Researcher: How does an antibody grip a surface crowded with acidic side chains, with a few hydrophobic ones among them, when burying a charge without a partner costs energy? That is the problem at this site on a putative proteic killer suppression protein from Microbacterium.

The target sequence is: MQLQFGDEELEHLAYETVSGADGWPAPLLRRYRRVLQMISAATSPADLEALLSLRVLSAPSGVASGATLRIDDEHRLRVSYPRVNSGAVAVIEAVEQD

The starting Fv is: VH: QVQLVQSGAEVKKPGSSVKVSCKASGGISRRYNASWVRQAPGQGLEWMGWINRRRGITNYAQKFQGRVIITADESSNTAYMELNSLKSEDTAVYYCAKINGIFDSSTETINNLVFEIWGQGTMVTVSS VL: DIVLTQTPLSLPVSLGDQASISCRSSQSLLDSNGITSLHWYLQKPGQSPKLLIYKLSNRESGVPDRFSGSGSGTDFTLKISRVEAEDLGVYFCSQGLSGESITFGAGTKLELK

Structure prediction before any mutation:
């Protein structure tokens, strides 16, 4: 799916070098980027759920507009799936602490 | 779980200034883009402005342009809002909020802006 | 500035009722990427606002599935399938399409009959 970001800081963490106390712990950053890589490689939300290595925590009931994915034992990623004219888009909305 | 904790209530005289602080605690990110929203007693919500801390860019609602200054201190994870030339109609609860959005380099604005997390509010009373 | 008009301004209900709140925008809130920048907040008595629904229909974490957002273009609806006591308060719609101007509806007070 094509990646988009709901917040500039999440995009910066995905692609940029982060240093010092301003960044995430290195294990969390590696897991976050790994999960993004899997979302990018998936062709649809259903394809992503079929991979199951992401520990999908919840998908909205009814019309699937997003999902919550496990990053690590303490953190989860919220993703939304807006309806677009062609292709599939995943918007990276938040990383939440349990 | 990010929490925003604001400075305490203030009573001010007309013509003076107020500076309200908003400190982020908890969570995994030390940087956050901040916005300020106020609510007069019994009234609705009124947006005042935001700061994009990474880029050092601010934007203010037209009503407050020239009176409001929004700043941030990265070393303390704290945002500030200063409102100058206070009037009795500035009596309100002032909220800070952590905002999400997409920076658009062509317009230098944060688009698709949403107020994700709100502080507890700071009552500012301006006595005439 | 984009004007958001909420109706009704006051919505008396009994617990267990379905509730529906309208927000109309003076112009389209759809961006070039197909994202609708319309959000809903709940302010419970004596509390700060809290995000309920973002970008038209996405529930924030911890928001029960009895809340749903829908709409298109300029007409938007927040629905509560079964009102509970913790749902009482003032509901605001907000638009964040362009960061040059962020606006709120006037609010809808959900209250007991």
């Amino acid at each position: 799916m094509q990646l988009q970001f709901g917040d500039e800081e999440l995009e910066h963490l995905a692609y940029e070098t982060v240093s010092g106390a301003d960044g995430w712990p290195a294990p969390l950053l590696r897991r976050y980027r790994r999960v993004l890589q899997m979302i990018s490689a998936a062709t649809s939300p259903a394809d992503l759920e079929a991979l199951l290595s992401l520990r999908v925590l919840s998908a909205p009931s009814g019309v699937a507009s997003g999902a919550t994915l496990r990053i690590d034992d303490e953190h989860r990623l919220r993703v939304s799936y807006p309806r677009v004219n062609s292709g599939a888009v995943a918007v990276i909305e938040a990383v939440e602490q349990d | 779980q990010v929490q925003l904790v604001q400075s305490g209530a203030e009573v001010k005289k007309p013509g003076s200034s107020v500076k309200v602080s908003c400190k982020a605690s908890g969570g995994i990110s030390r940087r956050y883009n901040a916005s300020w929203v106020r609510q007069a007693p019994g009234q609705g919500l009124e947006w005042m402005g935001w700061i994009n801390r990474r880029r050092g860019i601010t934007n203010y609602a037209q009503k407050f342009q020239g009176r409001v200054i929004i700043t941030a201190d990265e070393s303390s994870n704290t945002a500030y809002m200063e409102l100058n030339s206070l009037k009795s109609e500035d009596t309100a609860v002032y909220y800070c909020a952590k905002i999400n959005g997409i920076f658009d380099s062509s317009t230098e604005t944060i688009n698709n802006l949403v107020f994700e997390i709100w502080g507890q509010g700071t009552m500012v009373t301006v006595s005439s | 500035d984009i004007v958001l008009t909420q109706t009704p301004l006051s919505l008396p209900v009994s617990l267990g009722d379905q509730a529906s709140i309208s927000c109309r925008s003076s112009q389209s809130l759809l961006d070039s990427n197909g994202i609708t920048s319309l959000h809903w907040y709940l302010q419970k008595p004596g509390q700060s606002p809290k995000l309920l629904i973002y970008k038209l229909s996405n529930r924030e974490s911890g928001v029960p599935d009895r809340f749903s957002g829908s709409g298109s273009g300029t007409d938007f609806t927040l629905k509560i399938s079964r009102v509970e006591a913790e749902d009482l308060g003032v509901y605001f719609c907000s638009q964040g399409l362009s960061g040059e101007s962020i606006t709120f509806g006037a609010g809808t007070k959900l209250e007991l009959k």

H: and L: mark the binder's heavy and light chains, and numbering is sequential along each chain.

Modeller: Every structure and binding effect here is a computed estimate, plausible but unmeasured. Each candidate is compared with the reference, the best design so far.

Researcher: Is there any binding penalty from H:R54L?

Modeller: Yes, a large predicted penalty. H:Arg54, in CDR-H2, forms a salt bridge with target Glu9, and both hydrogen-bonds to and rests against target His12. Leucine has no polar group to offer either, which may be why the candidate cannot be placed reliably. Arginine stays.

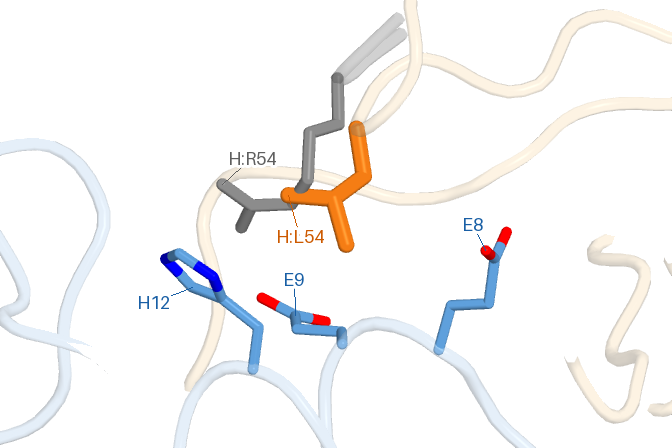
H:R54L beside target Glu8, Glu9 and His12, with the old side chain gray, the new one orange and target residues blue. Only one of the repeated predictions is pictured each time, with dashes for its possible hydrogen bonds; the description keeps to bonds found in a majority of the models.

Researcher: After H:I28S, how well does the antibody bind?

Modeller: Less well than before, by prediction. H:Ile28, in CDR-H1, nestles against target Trp24, Leu28, His75 and Val95, a largely hydrophobic patch. With serine the binding geometry becomes uncertain. A small polar side chain presumably covers that patch poorly.

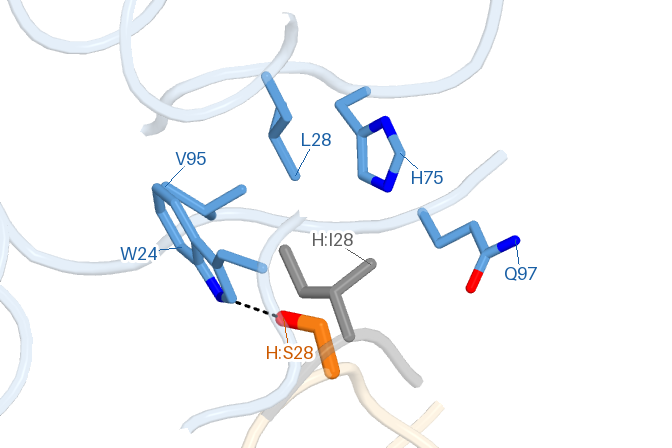
H:I28S with target Trp24, Leu28, His75, Val95 and Gln97.

Researcher: Tell me plainly whether H:S29L helps or harms binding.

Modeller: It is predicted to help, and becomes the reference. H:Ser29, in CDR-H1, only grazes target Trp24, and leucine finds no lasting partner. Elsewhere, H:Ile102 gains contact with target Glu11, while H:Gly101 loses a backbone hydrogen bond to target Gly6. These contacts do not clearly explain the gain.

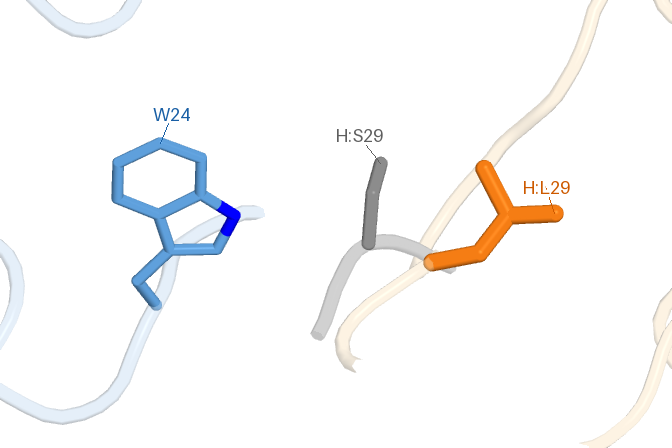
H:S29L near target Trp24.

Researcher: Do H:R55S and H:G101Y together leave affinity intact?

Modeller: No, predicted affinity drops. Serine gives up the salt bridge from H:Arg55, in CDR-H2, to target Glu8. In CDR-H3, tyrosine trades glycine's backbone bonds with target Asp7 and Glu8 for a backbone bond with Gly6 and a hydrogen bond to Glu8. New salt bridges elsewhere do not rescue the pair, and either substitution could be responsible.

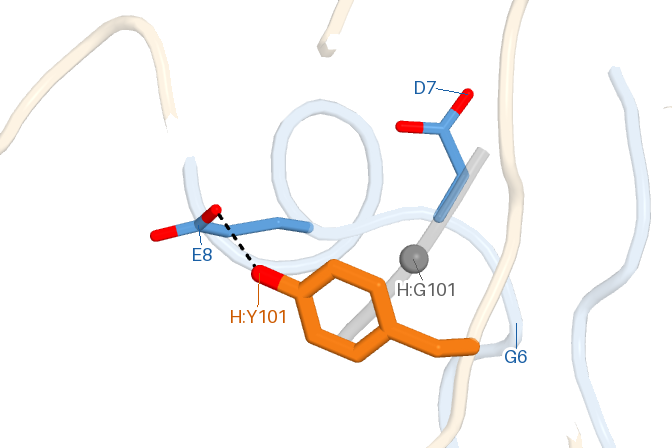
H:G101Y with target Gly6, Asp7 and Glu8.

Researcher: Does the H:I28L candidate bind less or more avidly than the reference?

Modeller: About equally in the model, so isoleucine stays. Leucine keeps the contacts with target Trp24, Leu28 and His75, though it misses Val95. An aliphatic side chain of the same size seems to serve this patch about as well.

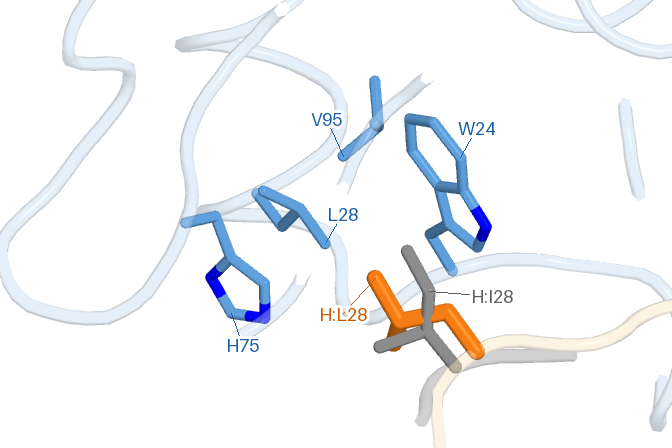
H:I28L against target Trp24, Leu28, His75 and Val95.

Researcher: Is H:I28E a stronger or weaker binder than the reference?

Modeller: Weaker, as computed. Glutamate abandons the hydrophobic patch and merely brushes target Gln97, and H:Ile102 loses contact with target Glu11. A carboxylate probably gains too little on that surface to repay shedding its water.

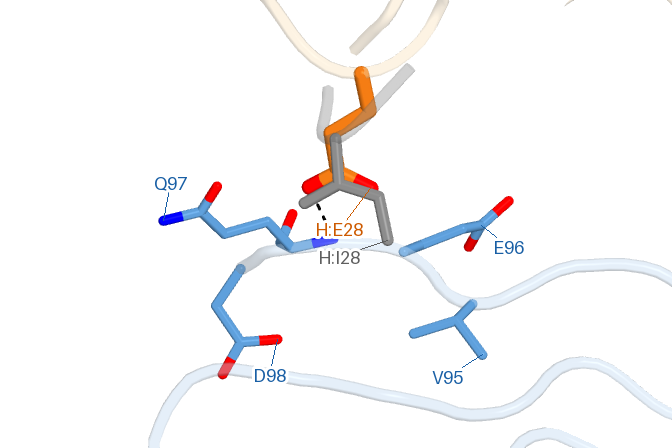
H:I28E near target Val95, Glu96, Gln97 and Asp98, with the old binder laid onto the new pose.

Researcher: Does H:R54Y carry a binding penalty?

Modeller: None; the prediction is a bonus, and this becomes the reference. In place of arginine's salt bridge, tyrosine hydrogen-bonds to target Glu9 and lies against Glu8, Glu9 and His12. Other contacts rearrange: H:Asn33 bonds to target Glu8, H:Lys98 pairs with Asp7, and H:Gly101 shifts its backbone bond from Glu8 to Gly6. Arginine and tyrosine both combine a flat surface with a hydrogen-bond donor, which may be what leucine lacks.

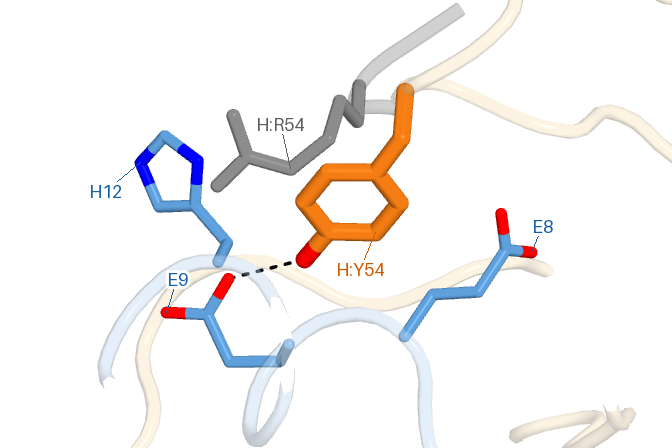
H:R54Y with target Glu8, Glu9 and His12.

Researcher: How well does it bind after H:I102Y?

Modeller: Far less well, according to the model. H:Ile102, in CDR-H3, now sits against target Gln4, whereas tyrosine makes only glancing contact with Gln4 and Phe5. The bulky ring may fit poorly beside this strand.

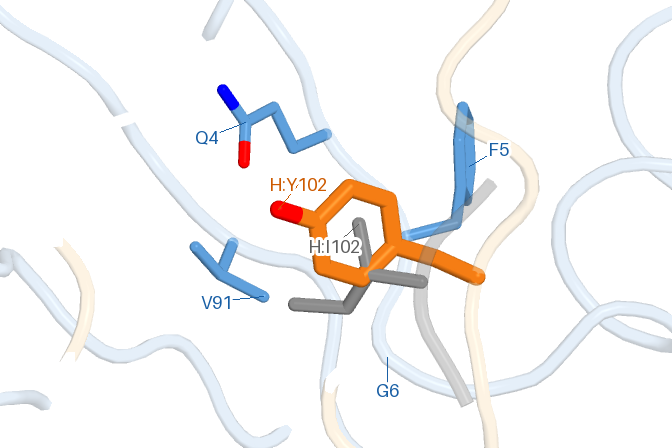
H:I102Y near target Gln4, Phe5, Gly6 and Val91.

Researcher: Does H:I28T help or harm?

Modeller: It harms predicted binding greatly. In this reference, H:Ile28 leans on target Trp24 and hydrogen-bonds to it through the backbone. With threonine, no dependable arrangement emerges. It keeps isoleucine's branching but is shorter and polar, so branching alone appears insufficient.

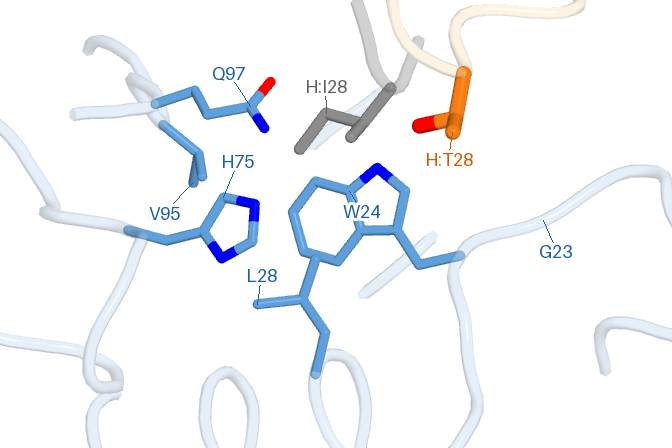
H:I28T laid onto the earlier design's pose, near target Trp24, Leu28, His75 and Val95.

Researcher: Is affinity preserved with H:N52L and H:I110V?

Modeller: No, computed affinity falls sharply. H:Asn52, in CDR-H2, hydrogen-bonds to target Glu8, which leucine only skims. Valine loses the faint contact that H:Ile110, in CDR-H3, has with the same glutamate, and the bond from H:Tyr54 to target Glu9 also goes. Depriving a carboxylate of a donor is a plausible cause, but the substitutions are not separated.

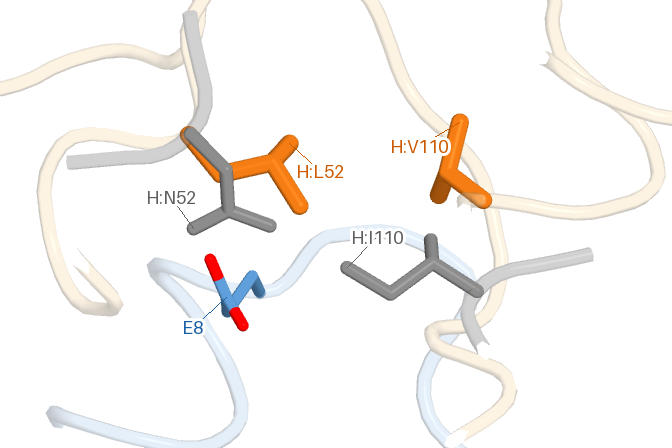
H:N52L and H:I110V around target Glu8.

Researcher: With H:G101S and H:I102G, is binding less or more avid?

Modeller: Less avid, by prediction. Serine swaps glycine's backbone bond with target Gly6 for hydrogen bonds to Glu8. The new glycine gives up isoleucine's packing on target Gln4 and scarcely reaches Phe5 and Gly6. H:Asn33 and H:Tyr54 lose their bonds to target Glu8 and Glu9 too, so the new bonds may only replace others. Neither substitution can be singled out.

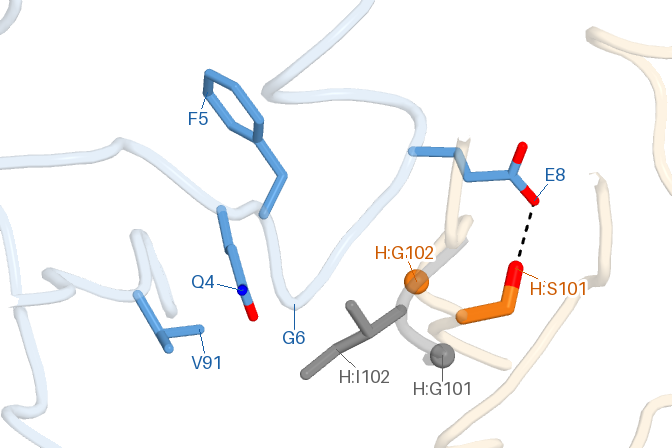
H:G101S and H:I102G with target Gln4, Phe5, Gly6 and Glu8.

Researcher: Do H:E116W and L:S61Q make a stronger or weaker binder?

Modeller: Stronger in the model, and both enter the reference. H:Glu116, in CDR-H3, sits near the like charge of target Asp7; tryptophan removes that charge and settles against target Glu93 and Ala94. In CDR-L2, glutamine loses serine's hydrogen bond to target Glu96 and packing on Arg78, keeping only marginal contacts. Tryptophan looks the likelier contributor, though this pair alone cannot establish that.

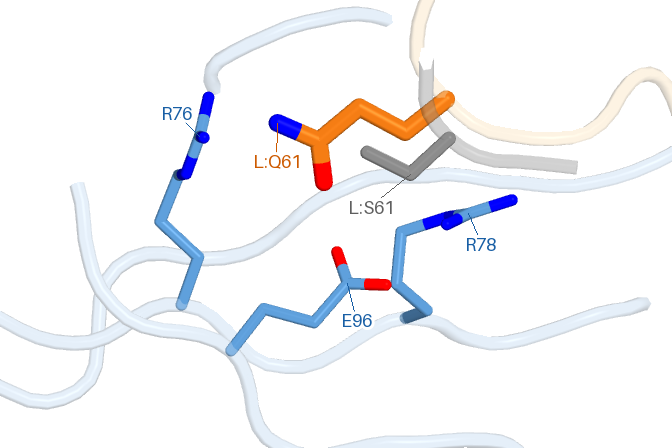
L:S61Q near target Arg76, Arg78 and Glu96.

Researcher: Any binding penalty from L:K55M?

Modeller: None is predicted, and no bonus either. L:Lys55, in CDR-L2, has a salt bridge to target Glu93, while methionine rests on target Pro82 instead. Hydrophobic contact may offset the lost charge pair, although several heavy-chain contacts shift too. Lysine stays.

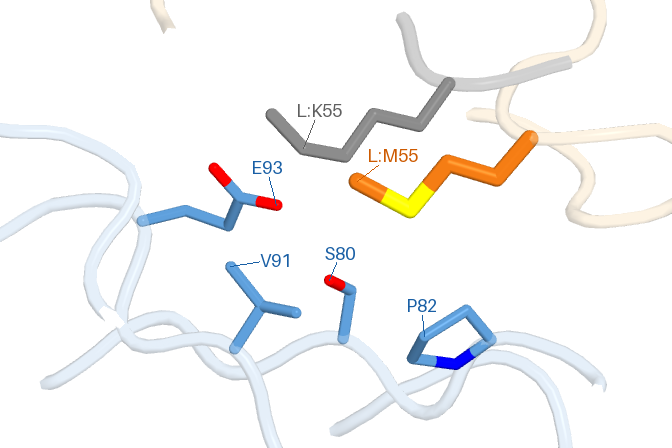
L:K55M among target Ser80, Pro82, Val91 and Glu93.

Researcher: After H:R30I and H:I102S, how well does it bind?

Modeller: About as well as before, as modelled, so neither is kept. In CDR-H1, isoleucine retains arginine's contacts with target Asp22 and Gly23, adds Trp24, and bonds to Glu9 through its backbone. Serine exchanges packing on target Gln4 for a hydrogen bond to the Phe5 backbone. H:Tyr54 loses its bond to target Glu9, and gains and losses may cancel.

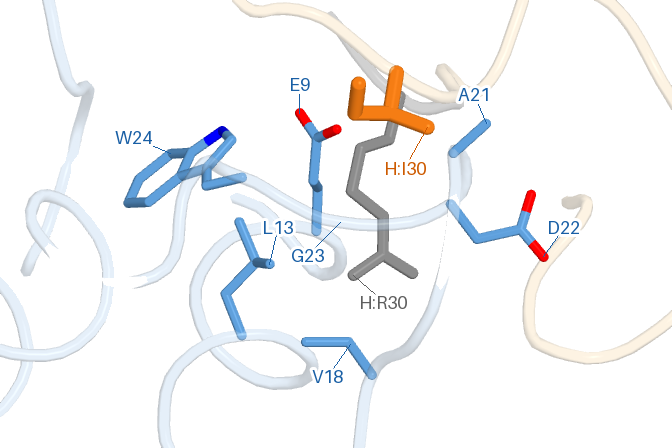
H:R30I with target Glu9, Asp22, Gly23 and Trp24.

Researcher: Do H:I28F and L:N33Y help or harm?

Modeller: Together they harm predicted binding. Phenylalanine still touches target Trp24, but loses the backbone bond to it and moves from His75, Val95 and Gln97 toward Gly23, Pro25 and Leu28. In CDR-L1, tyrosine replaces asparagine's hydrogen bond to target Gln4 with packing. The phenylalanine may be too large for isoleucine's place, but either substitution could account for the loss.

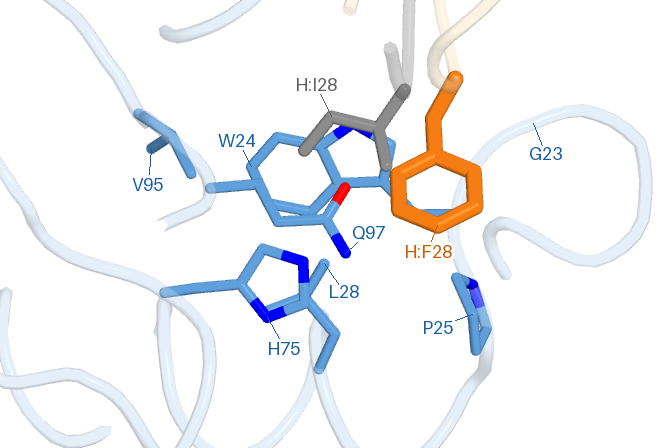
H:I28F with target Gly23, Trp24, Pro25, Leu28, His75 and Val95.

Researcher: Do H:Y54R and L:L97F leave affinity intact?

Modeller: Predicted affinity actually increases, and both join the reference. Arginine replaces tyrosine's hydrogen bond to target Glu9 with a salt bridge and rests on His12. H:Arg31 gains packing on target Glu9, as do H:Arg55 and H:Phe103 on Glu8. At L:97, in CDR-L3, neither side chain holds a contact with the target. Since tyrosine beats arginine in the earlier single substitution, this result may reflect the changed surroundings or an indirect effect of phenylalanine.

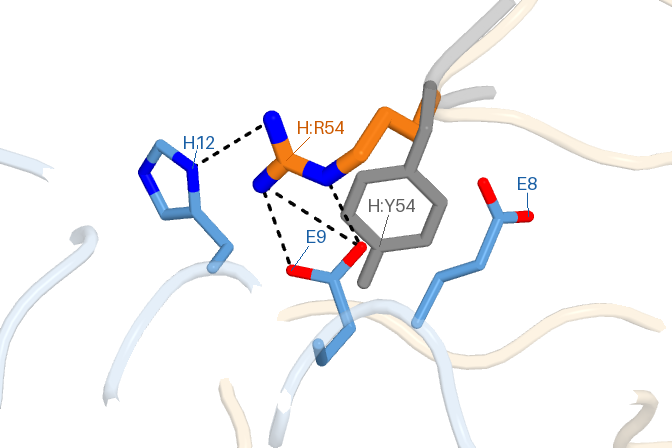
H:Y54R with target Glu8, Glu9 and His12.

Researcher: Does the candidate with H:R55N and L:R59H bind less or more avidly?

Modeller: Less avidly, the model suggests. Asparagine loses the salt bridge and packing between H:Arg55 and target Glu8. In CDR-L2, histidine trades arginine's hydrogen bond to target Ser61 for contact with Pro60 and a backbone bond to Arg78. Both candidates lacking H:Arg55 fare worse, hinting that its charge matters, but each carries another substitution.

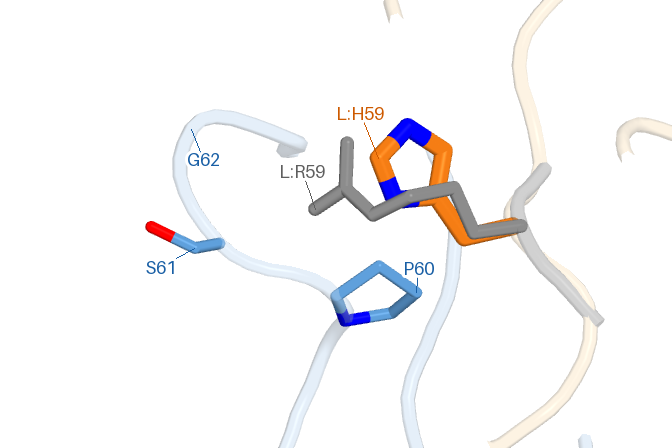
L:R59H beside target Pro60, Ser61 and Gly62.

Researcher: Is H:W116E stronger or weaker than the reference?

Modeller: Much weaker, by prediction. Tryptophan's packing on target Glu93 disappears, and glutamate hardly reaches Arg78 and Ala94. H:Leu29, which by now rests on target Glu9 and Trp24, loses both contacts. This single reversal supports tryptophan's contribution to the earlier pair: a broad neutral ring apparently suits these acidic surroundings better than another carboxylate.

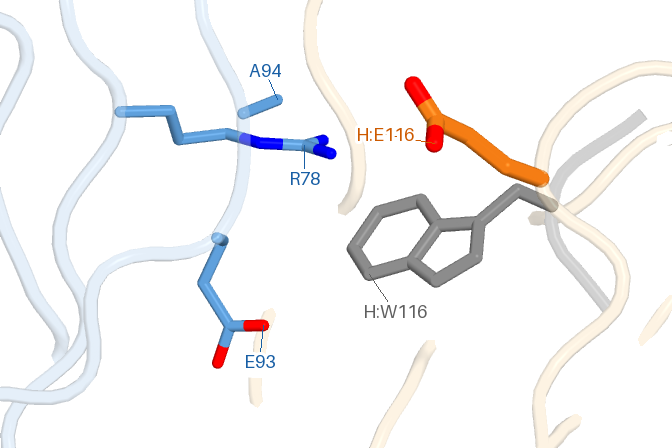
H:W116E near target Arg78, Glu93 and Ala94.

Researcher: Which design is best overall?

Modeller: The one carrying H:S29L, H:E116W, L:S61Q and L:L97F, with H:Arg54 restored. It is predicted to bind far better than the start, and its interface is modelled with confidence.

Its sequence is: VH: QVQLVQSGAEVKKPGSSVKVSCKASGGILRRYNASWVRQAPGQGLEWMGWINRRRGITNYAQKFQGRVIITADESSNTAYMELNSLKSEDTAVYYCAKINGIFDSSTETINNLVFWIWGQGTMVTVSS VL: DIVLTQTPLSLPVSLGDQASISCRSSQSLLDSNGITSLHWYLQKPGQSPKLLIYKLSNREQGVPDRFSGSGSGTDFTLKISRVEAEDLGVYFCSQGFSGESITFGAGTKLELK

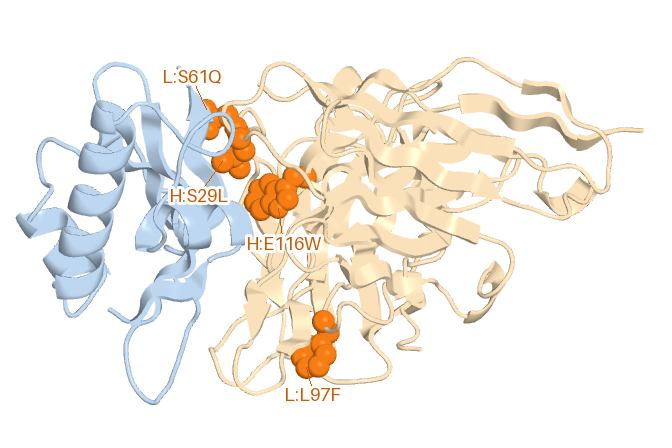
The final complex, with the target pale blue, the binder pale orange and side chains that differ from the start as orange spheres.

Researcher: What does this target want from a binder?

Modeller: The predictions favor a mid-sized aliphatic side chain, isoleucine or leucine, at H:28 against target Trp24, with leucine beside it at H:29. Around target Glu8 and Glu9 they favor hydrogen-bond donors: arginine or tyrosine at H:54 and, on evidence from paired substitutions only, H:Asn52 and H:Arg55. In CDR-H3 they favor tryptophan at H:116 against target Glu93, and keeping H:Gly101 and H:Ile102 beside target Gly6 and Gln4, though serine at H:102 is tolerated in one pairing. L:55 accepts lysine or methionine.

They argue against small polar or acidic side chains at H:28, leucine at H:54, tyrosine at H:102 and glutamate at H:116.